# Fitting an antibody to the acidic face of a BamE domain protein

This site poses a problem of mixed chemistry: its strands and loops are crowded with carboxylates, which are costly to bury without partners, while aromatic rings lie exposed among them. The target was a gammaproteobacterial outer membrane protein assembly factor BamE domain-containing protein, and the binder was an antibody Fv. All structures and binding changes were computed, with nothing measured in the lab.

Target sequence: MNIYPKVGIDNIQLGMNRRQVTDILGEPLEINTEKGDVEWVYTQNLELSFQREDLYLLGVITIGCKSARLYSKRIIGCNEGELTNIFPFLSLEDDFEEFGKDYVSQEKELSVWVTDGNVTNVSIFPEYDSTGEIPIWPKLSTVQI

Starting Fv: VH: EVKLLESGPGLVQPSQTLSLTCTVSGFPEHRTYVSWVRQPPGKGLEWIAAIYYSGDTEYNSALKSRLSINRDTSKSQVFLKMNSLQTEDTAIYFCTRKNLYPPHDYWGPGTMVTVSS VL: DIQMTQSPPSLSASLGDKVTITCQASQDIENELAWYQQKPGKAPRQLIRYASKQALGTPSRFSGSGSGRDFSFSISNVASEDIASYYCLQSGGEETFGAGTKLEIK

Numbering runs sequentially along each chain, not by an antibody scheme. Each trial mutated the template, meaning the best design so far.

## CDR-L2 and the heavy-chain loops

After light-chain tyrosine 50 to arginine in CDR-L2, predicted affinity was far lower. The ring had rested against target Asn32, Thr33 and Glu39. Arginine hydrogen-bonded to the first two but made no salt bridge with the glutamate, and heavy-chain Phe27 lost some packing. The spot apparently suited a flat ring better than a charge, and tyrosine stayed.

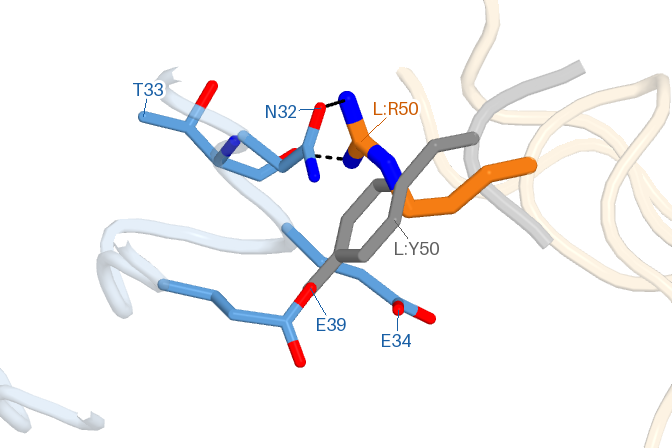
Light-chain tyrosine 50 (gray) to arginine (orange), with target Asn32, Thr33, Glu34 and Glu39 in blue. Each close-up shows one of several predicted models, with close polar atoms joined by dashes; some don't hold up in repeat predictions, and the text doesn't count them.

The next variant carried heavy-chain arginine 31 to lysine, tyrosine 52 to arginine and tyrosine 101 to tryptophan, one per CDR; modelled affinity roughly matched the template. Lysine kept the salt bridge to target Asp54. The new arginine paired with target Asp37 and Glu53 but approached Arg52, while tryptophan traded target Ser49, Gln51 and Val60 for Ser111, Ser123 and Phe125. Gains and losses may have cancelled, and nothing was kept.

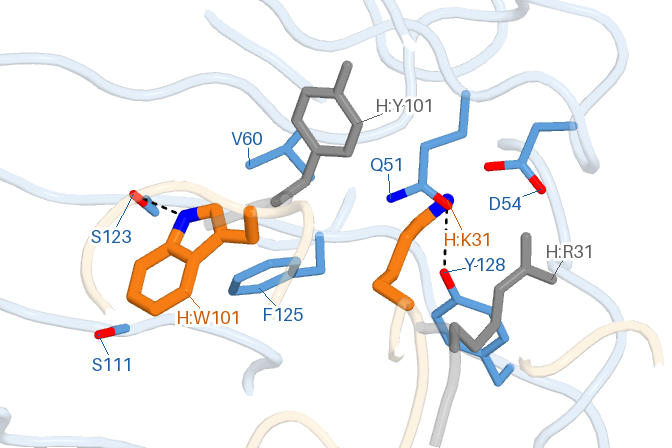
Heavy-chain tyrosine 101 to tryptophan and arginine 31 to lysine, with target Gln51, Asp54, Ser123 and Phe125.

Together, heavy-chain histidine 104 to asparagine, light-chain lysine 53 to arginine and light-chain glutamate 95 to asparagine favored predicted binding, and all entered the template. In CDR-L2, arginine retained salt bridges to target Glu39 and Glu47 and added Glu30, as its broad guanidinium group allows. The CDR-L3 asparagine removed a negative charge beside target Glu34, whereas the CDR-H3 asparagine gave up packing against target Phe96 and Trp113. Better charge matching probably helped, though no mutation was isolated.

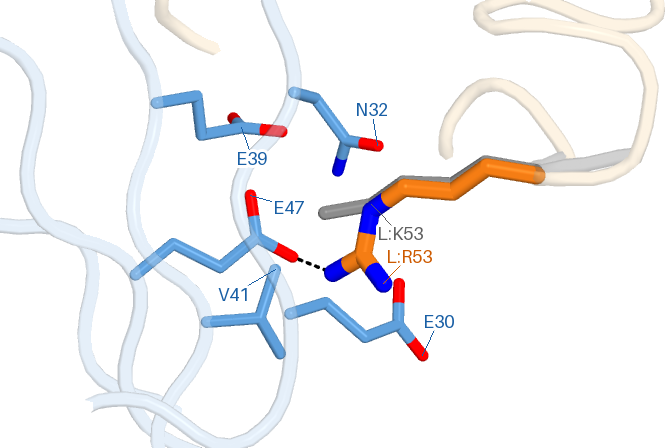
Light-chain lysine 53 to arginine, with target Glu30, Glu39, Val41 and Glu47.

## CDR-H3 and the target's strands

Checked in silico, heavy-chain tyrosine 101 to asparagine looked like a wash and was set aside. The amide preserved this template's contacts with target Ser111 and Phe125 and added hydrogen bonds to Asp102 and Ser111. Those bonds may only have repaid the cost of shedding water.

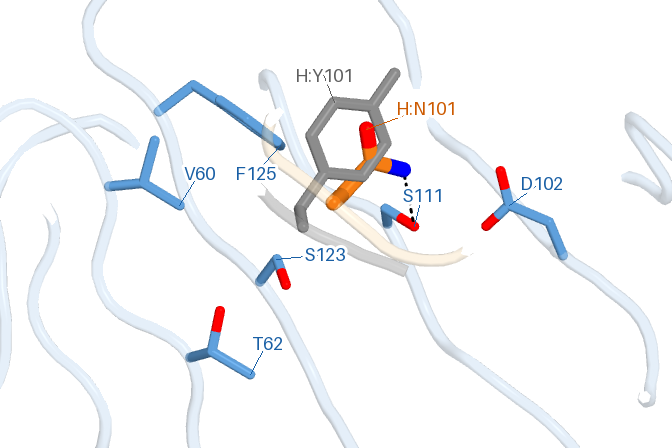
Heavy-chain tyrosine 101 to asparagine, with target Asp102, Ser111 and Phe125.

Against the template, heavy-chain proline 103 to lysine was predicted to give a better binder, and it was carried forward. Proline had leaned on target Phe96 and Trp113; lysine instead formed a salt bridge with target Asp102. Giving that carboxylate a partner seemed worth more than the lost packing.

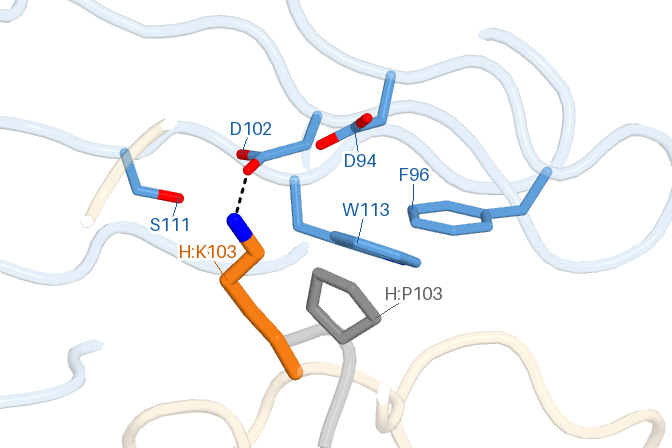
Heavy-chain proline 103 to lysine, with target Asp94, Phe96, Asp102 and Trp113.

After heavy-chain tyrosine 101 to asparagine was combined with light-chain glutamate 32 to asparagine and serine 91 to threonine, computed affinity was higher, and all were retained. Tyrosine had by now settled against target Glu39 and Glu47; its replacement hydrogen-bonded to Ser111 and Ser123. The CDR-L1 asparagine lost a bond to the target's Lys35 backbone but removed a charge facing an acidic surface. The CDR-L3 threonine exchanged contact with target Lys35 for a hydrogen bond to Glu34. Since the template had changed too, the earlier neutral result could not apportion credit.

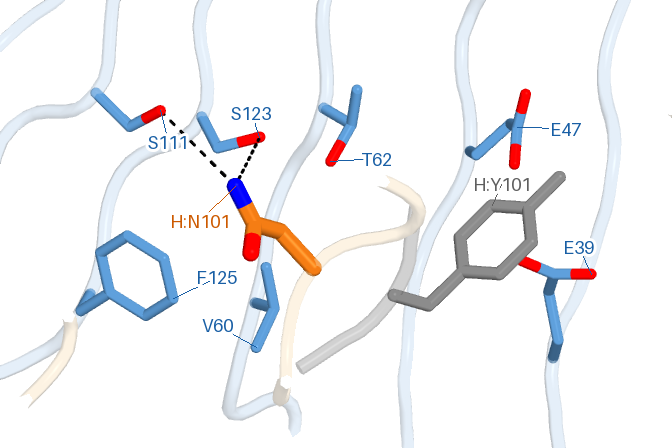
Heavy-chain tyrosine 101 to asparagine, with target Glu39, Glu47, Ser111 and Ser123.

Another variant combined heavy-chain histidine 30 to lysine, lysine 98 to leucine and leucine 100 to valine; predicted affinity decreased, and the template stood. In CDR-H1, lysine lost histidine's hydrogen bonds to target Glu109 and the Gly132 backbone. In CDR-H3, the new leucine forfeited a salt bridge to target Glu34, and valine touched target Asp37 instead of Phe125. The missing polar contacts were plausible causes.

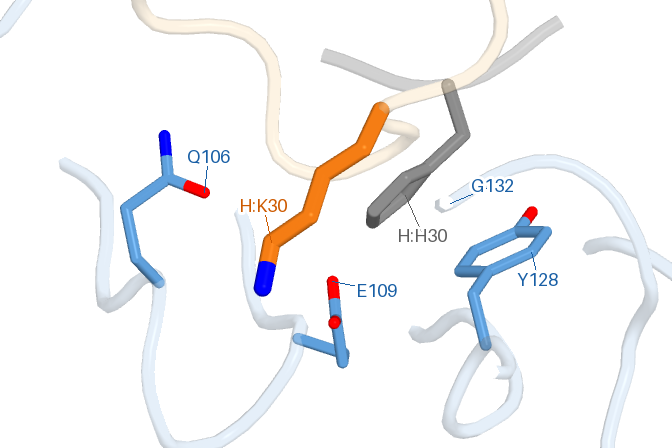
Heavy-chain histidine 30 to lysine, with target Glu109, Tyr128 and Gly132.

Heavy-chain proline 102 to threonine, within CDR-H3, disfavored modelled binding and was dropped. Its contact moved from target Thr62 to Phe125, while heavy-chain His30, Arg31 and Tyr52 each lost an interaction, although others appeared. Proline's rigidity may have helped position the loop in this template.

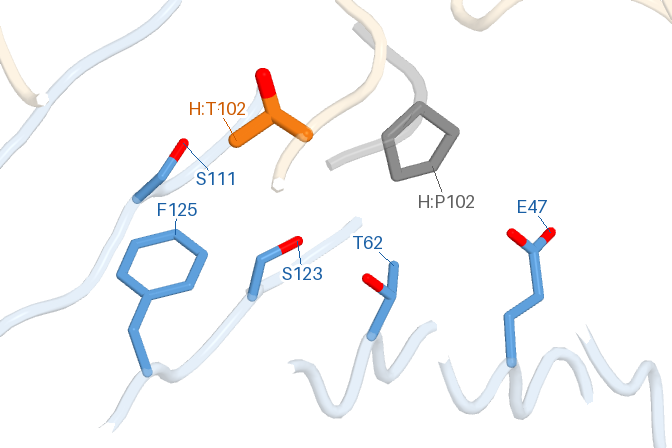
Heavy-chain proline 102 to threonine, with target Thr62 and Phe125.

## The acidic patches and the surface around target Phe125

Assessed computationally, heavy-chain serine 54 to histidine and leucine 100 to threonine, with light-chain arginine 53 to glutamate, looked like a large downgrade and were discarded. The CDR-H2 histidine lost a hydrogen bond to target Glu53, and threonine only grazed target Phe125. Glutamate replaced arginine's salt bridges with a negative charge near target Glu30, Glu39 and Glu47. That repulsion was the likeliest cause, though untested alone.

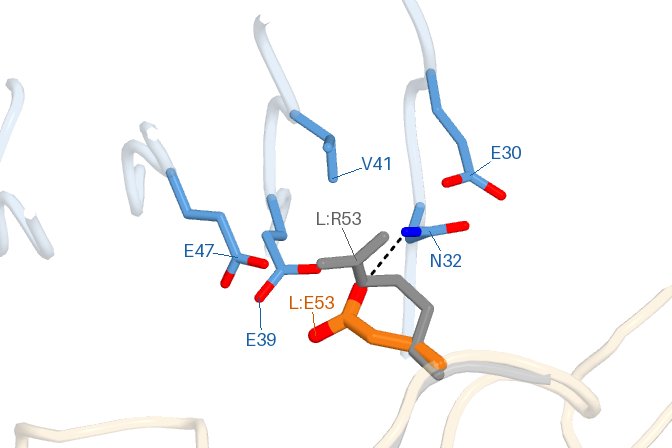
Light-chain arginine 53 to glutamate, with target Glu30, Glu39 and Glu47.

Heavy-chain histidine 30 to lysine, proline 102 to threonine and aspartate 105 to glutamate were predicted to leave binding about level with the template, which stayed. This time lysine paired with target Glu109. Threonine again met target Phe125, and either CDR-H3 acid merely brushed target Phe96. The new salt bridge might have offset the loss of proline.

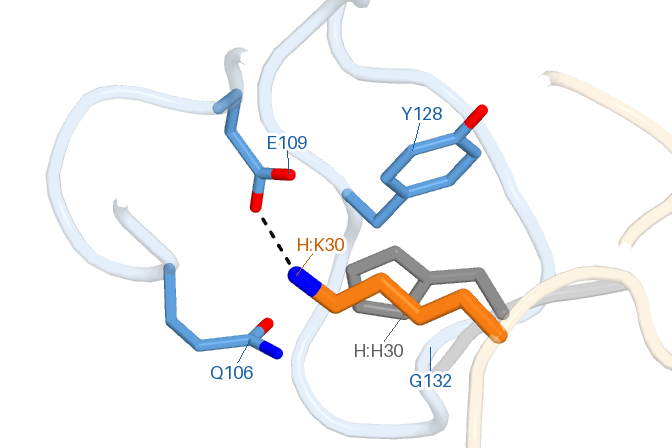
Heavy-chain histidine 30 to lysine, with target Gln106, Glu109, Tyr128 and Gly132.

After heavy-chain leucine 100 to valine alone, expected affinity was about the same, so leucine remained. Valine still reached target Phe125 and added Gln51 and Val60, suggesting that either aliphatic side chain fitted. This cast more suspicion on the earlier removal of heavy-chain Lys98, without proving it responsible.

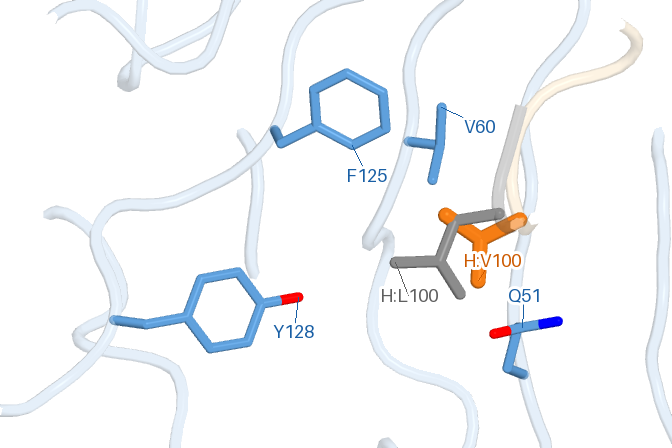
Heavy-chain leucine 100 to valine, with target Gln51, Val60 and Phe125.

A further variant carried light-chain arginine 49 to tyrosine, in the framework beside CDR-L2; predicted affinity fell sharply, and arginine stayed. It had bridged target Glu39 and Glu47, which tyrosine scarcely reached, and some heavy-chain hydrogen bonds also vanished. This single mutation suggested that the glutamate cluster needed a positive partner here.

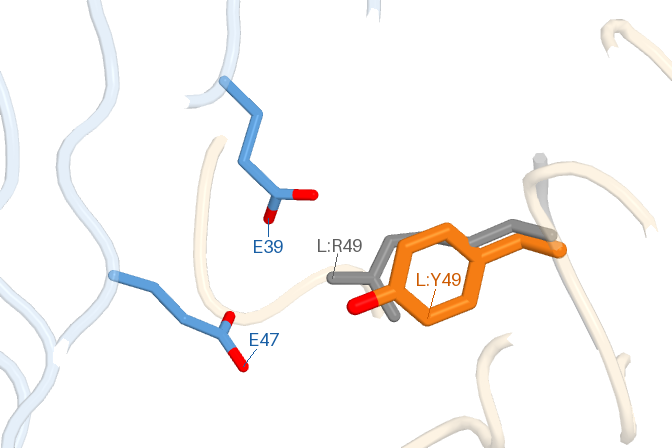
Light-chain arginine 49 to tyrosine, with target Glu39 and Glu47.

Within the heavy-chain loops, phenylalanine 27 to valine, arginine 31 to phenylalanine and lysine 103 to arginine disfavored computed binding and were not adopted. The original CDR-H1 ring had covered a patch including target Val104, Gln106, Leu110 and Phe125; valine retained only Gln106. The new phenylalanine lost the salt bridge to target Asp54, and the CDR-H3 arginine paired with target Glu47 instead of Asp94 and Asp102. Any of these could have contributed.

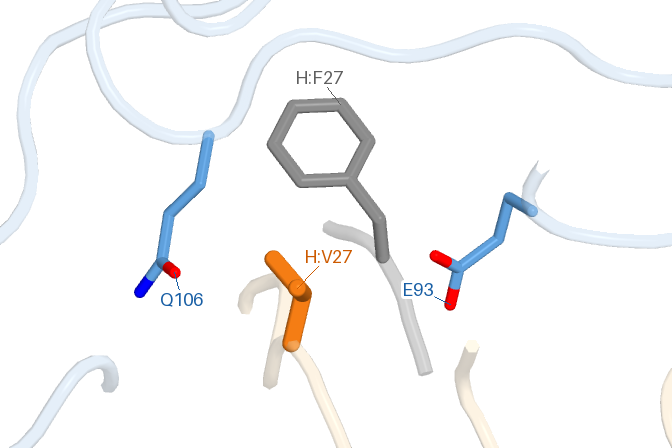
Heavy-chain phenylalanine 27 to valine, with the old binder overlaid on the new pose beside target Glu93 and Gln106.

In silico, heavy-chain tyrosine 52 to leucine and asparagine 101 to isoleucine, with light-chain asparagine 95 to tyrosine, looked like a downgrade and were left out. Leucine largely lost the packing against target Glu53. Isoleucine still touched target Ser123 and Phe125, but its side chain could not hydrogen-bond to the serines. The new tyrosine bonded to target Glu34 instead of Lys35, while light-chain Thr91 lost its bond to that glutamate. The individual costs remained unresolved.

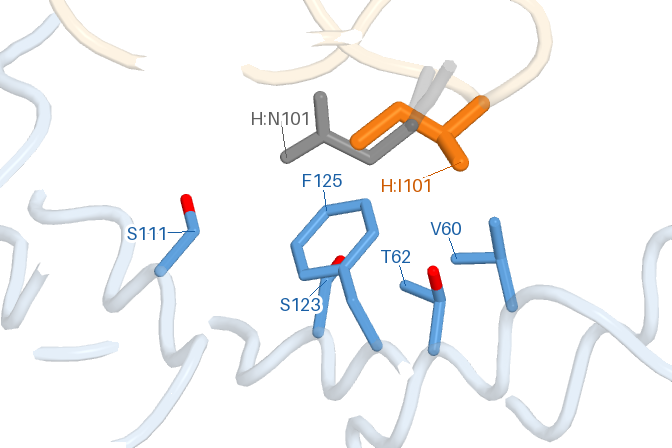
Heavy-chain asparagine 101 to isoleucine, with target Ser111, Ser123 and Phe125.

## The whole interface

The best design came from the sixth trial and was predicted to bind far better than the start, with a confidently modelled interface. It carried heavy-chain Asn101, Lys103 and Asn104 and light-chain Asn32, Arg53, Thr91 and Asn95.

Final Fv: VH: EVKLLESGPGLVQPSQTLSLTCTVSGFPEHRTYVSWVRQPPGKGLEWIAAIYYSGDTEYNSALKSRLSINRDTSKSQVFLKMNSLQTEDTAIYFCTRKNLNPKNDYWGPGTMVTVSS VL: DIQMTQSPPSLSASLGDKVTITCQASQDIENNLAWYQQKPGKAPRQLIRYASRQALGTPSRFSGSGSGRDFSFSISNVASEDIASYYCLQTGGENTFGAGTKLEIK

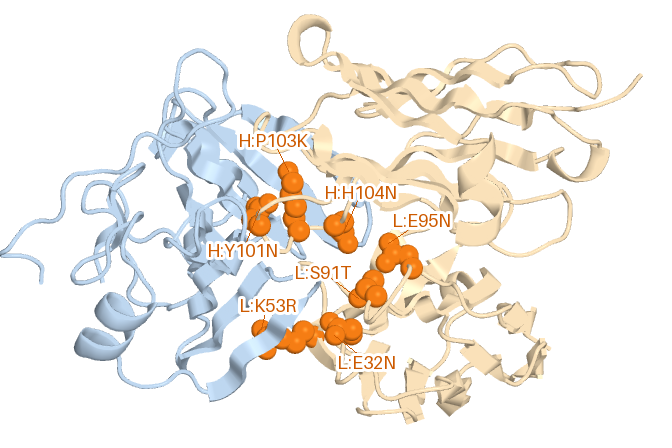
The final complex, with the target pale blue, the binder pale orange and the mutated side chains as orange spheres.

The predictions favored positive charges placed directly against target carboxylates: light-chain Arg49 and Arg53 at the Glu30, Glu39 and Glu47 cluster, and heavy-chain Lys103 at Asp94 and Asp102. They also favored a ring at light-chain 50 and, with some dependence on context, proline at heavy-chain 102. Heavy-chain 100 accepted leucine or valine.

Grouped mutations gave softer support to heavy-chain Phe27 for broad packing, heavy-chain Arg31 and Lys98 for salt bridges, and neutral polar side chains at heavy-chain 101 and light-chain 32, 91 and 95. The models argued against facing the glutamate cluster with an acid, replacing salt bridges with hydrophobic groups, or sacrificing a well-seated ring simply to add positive charge.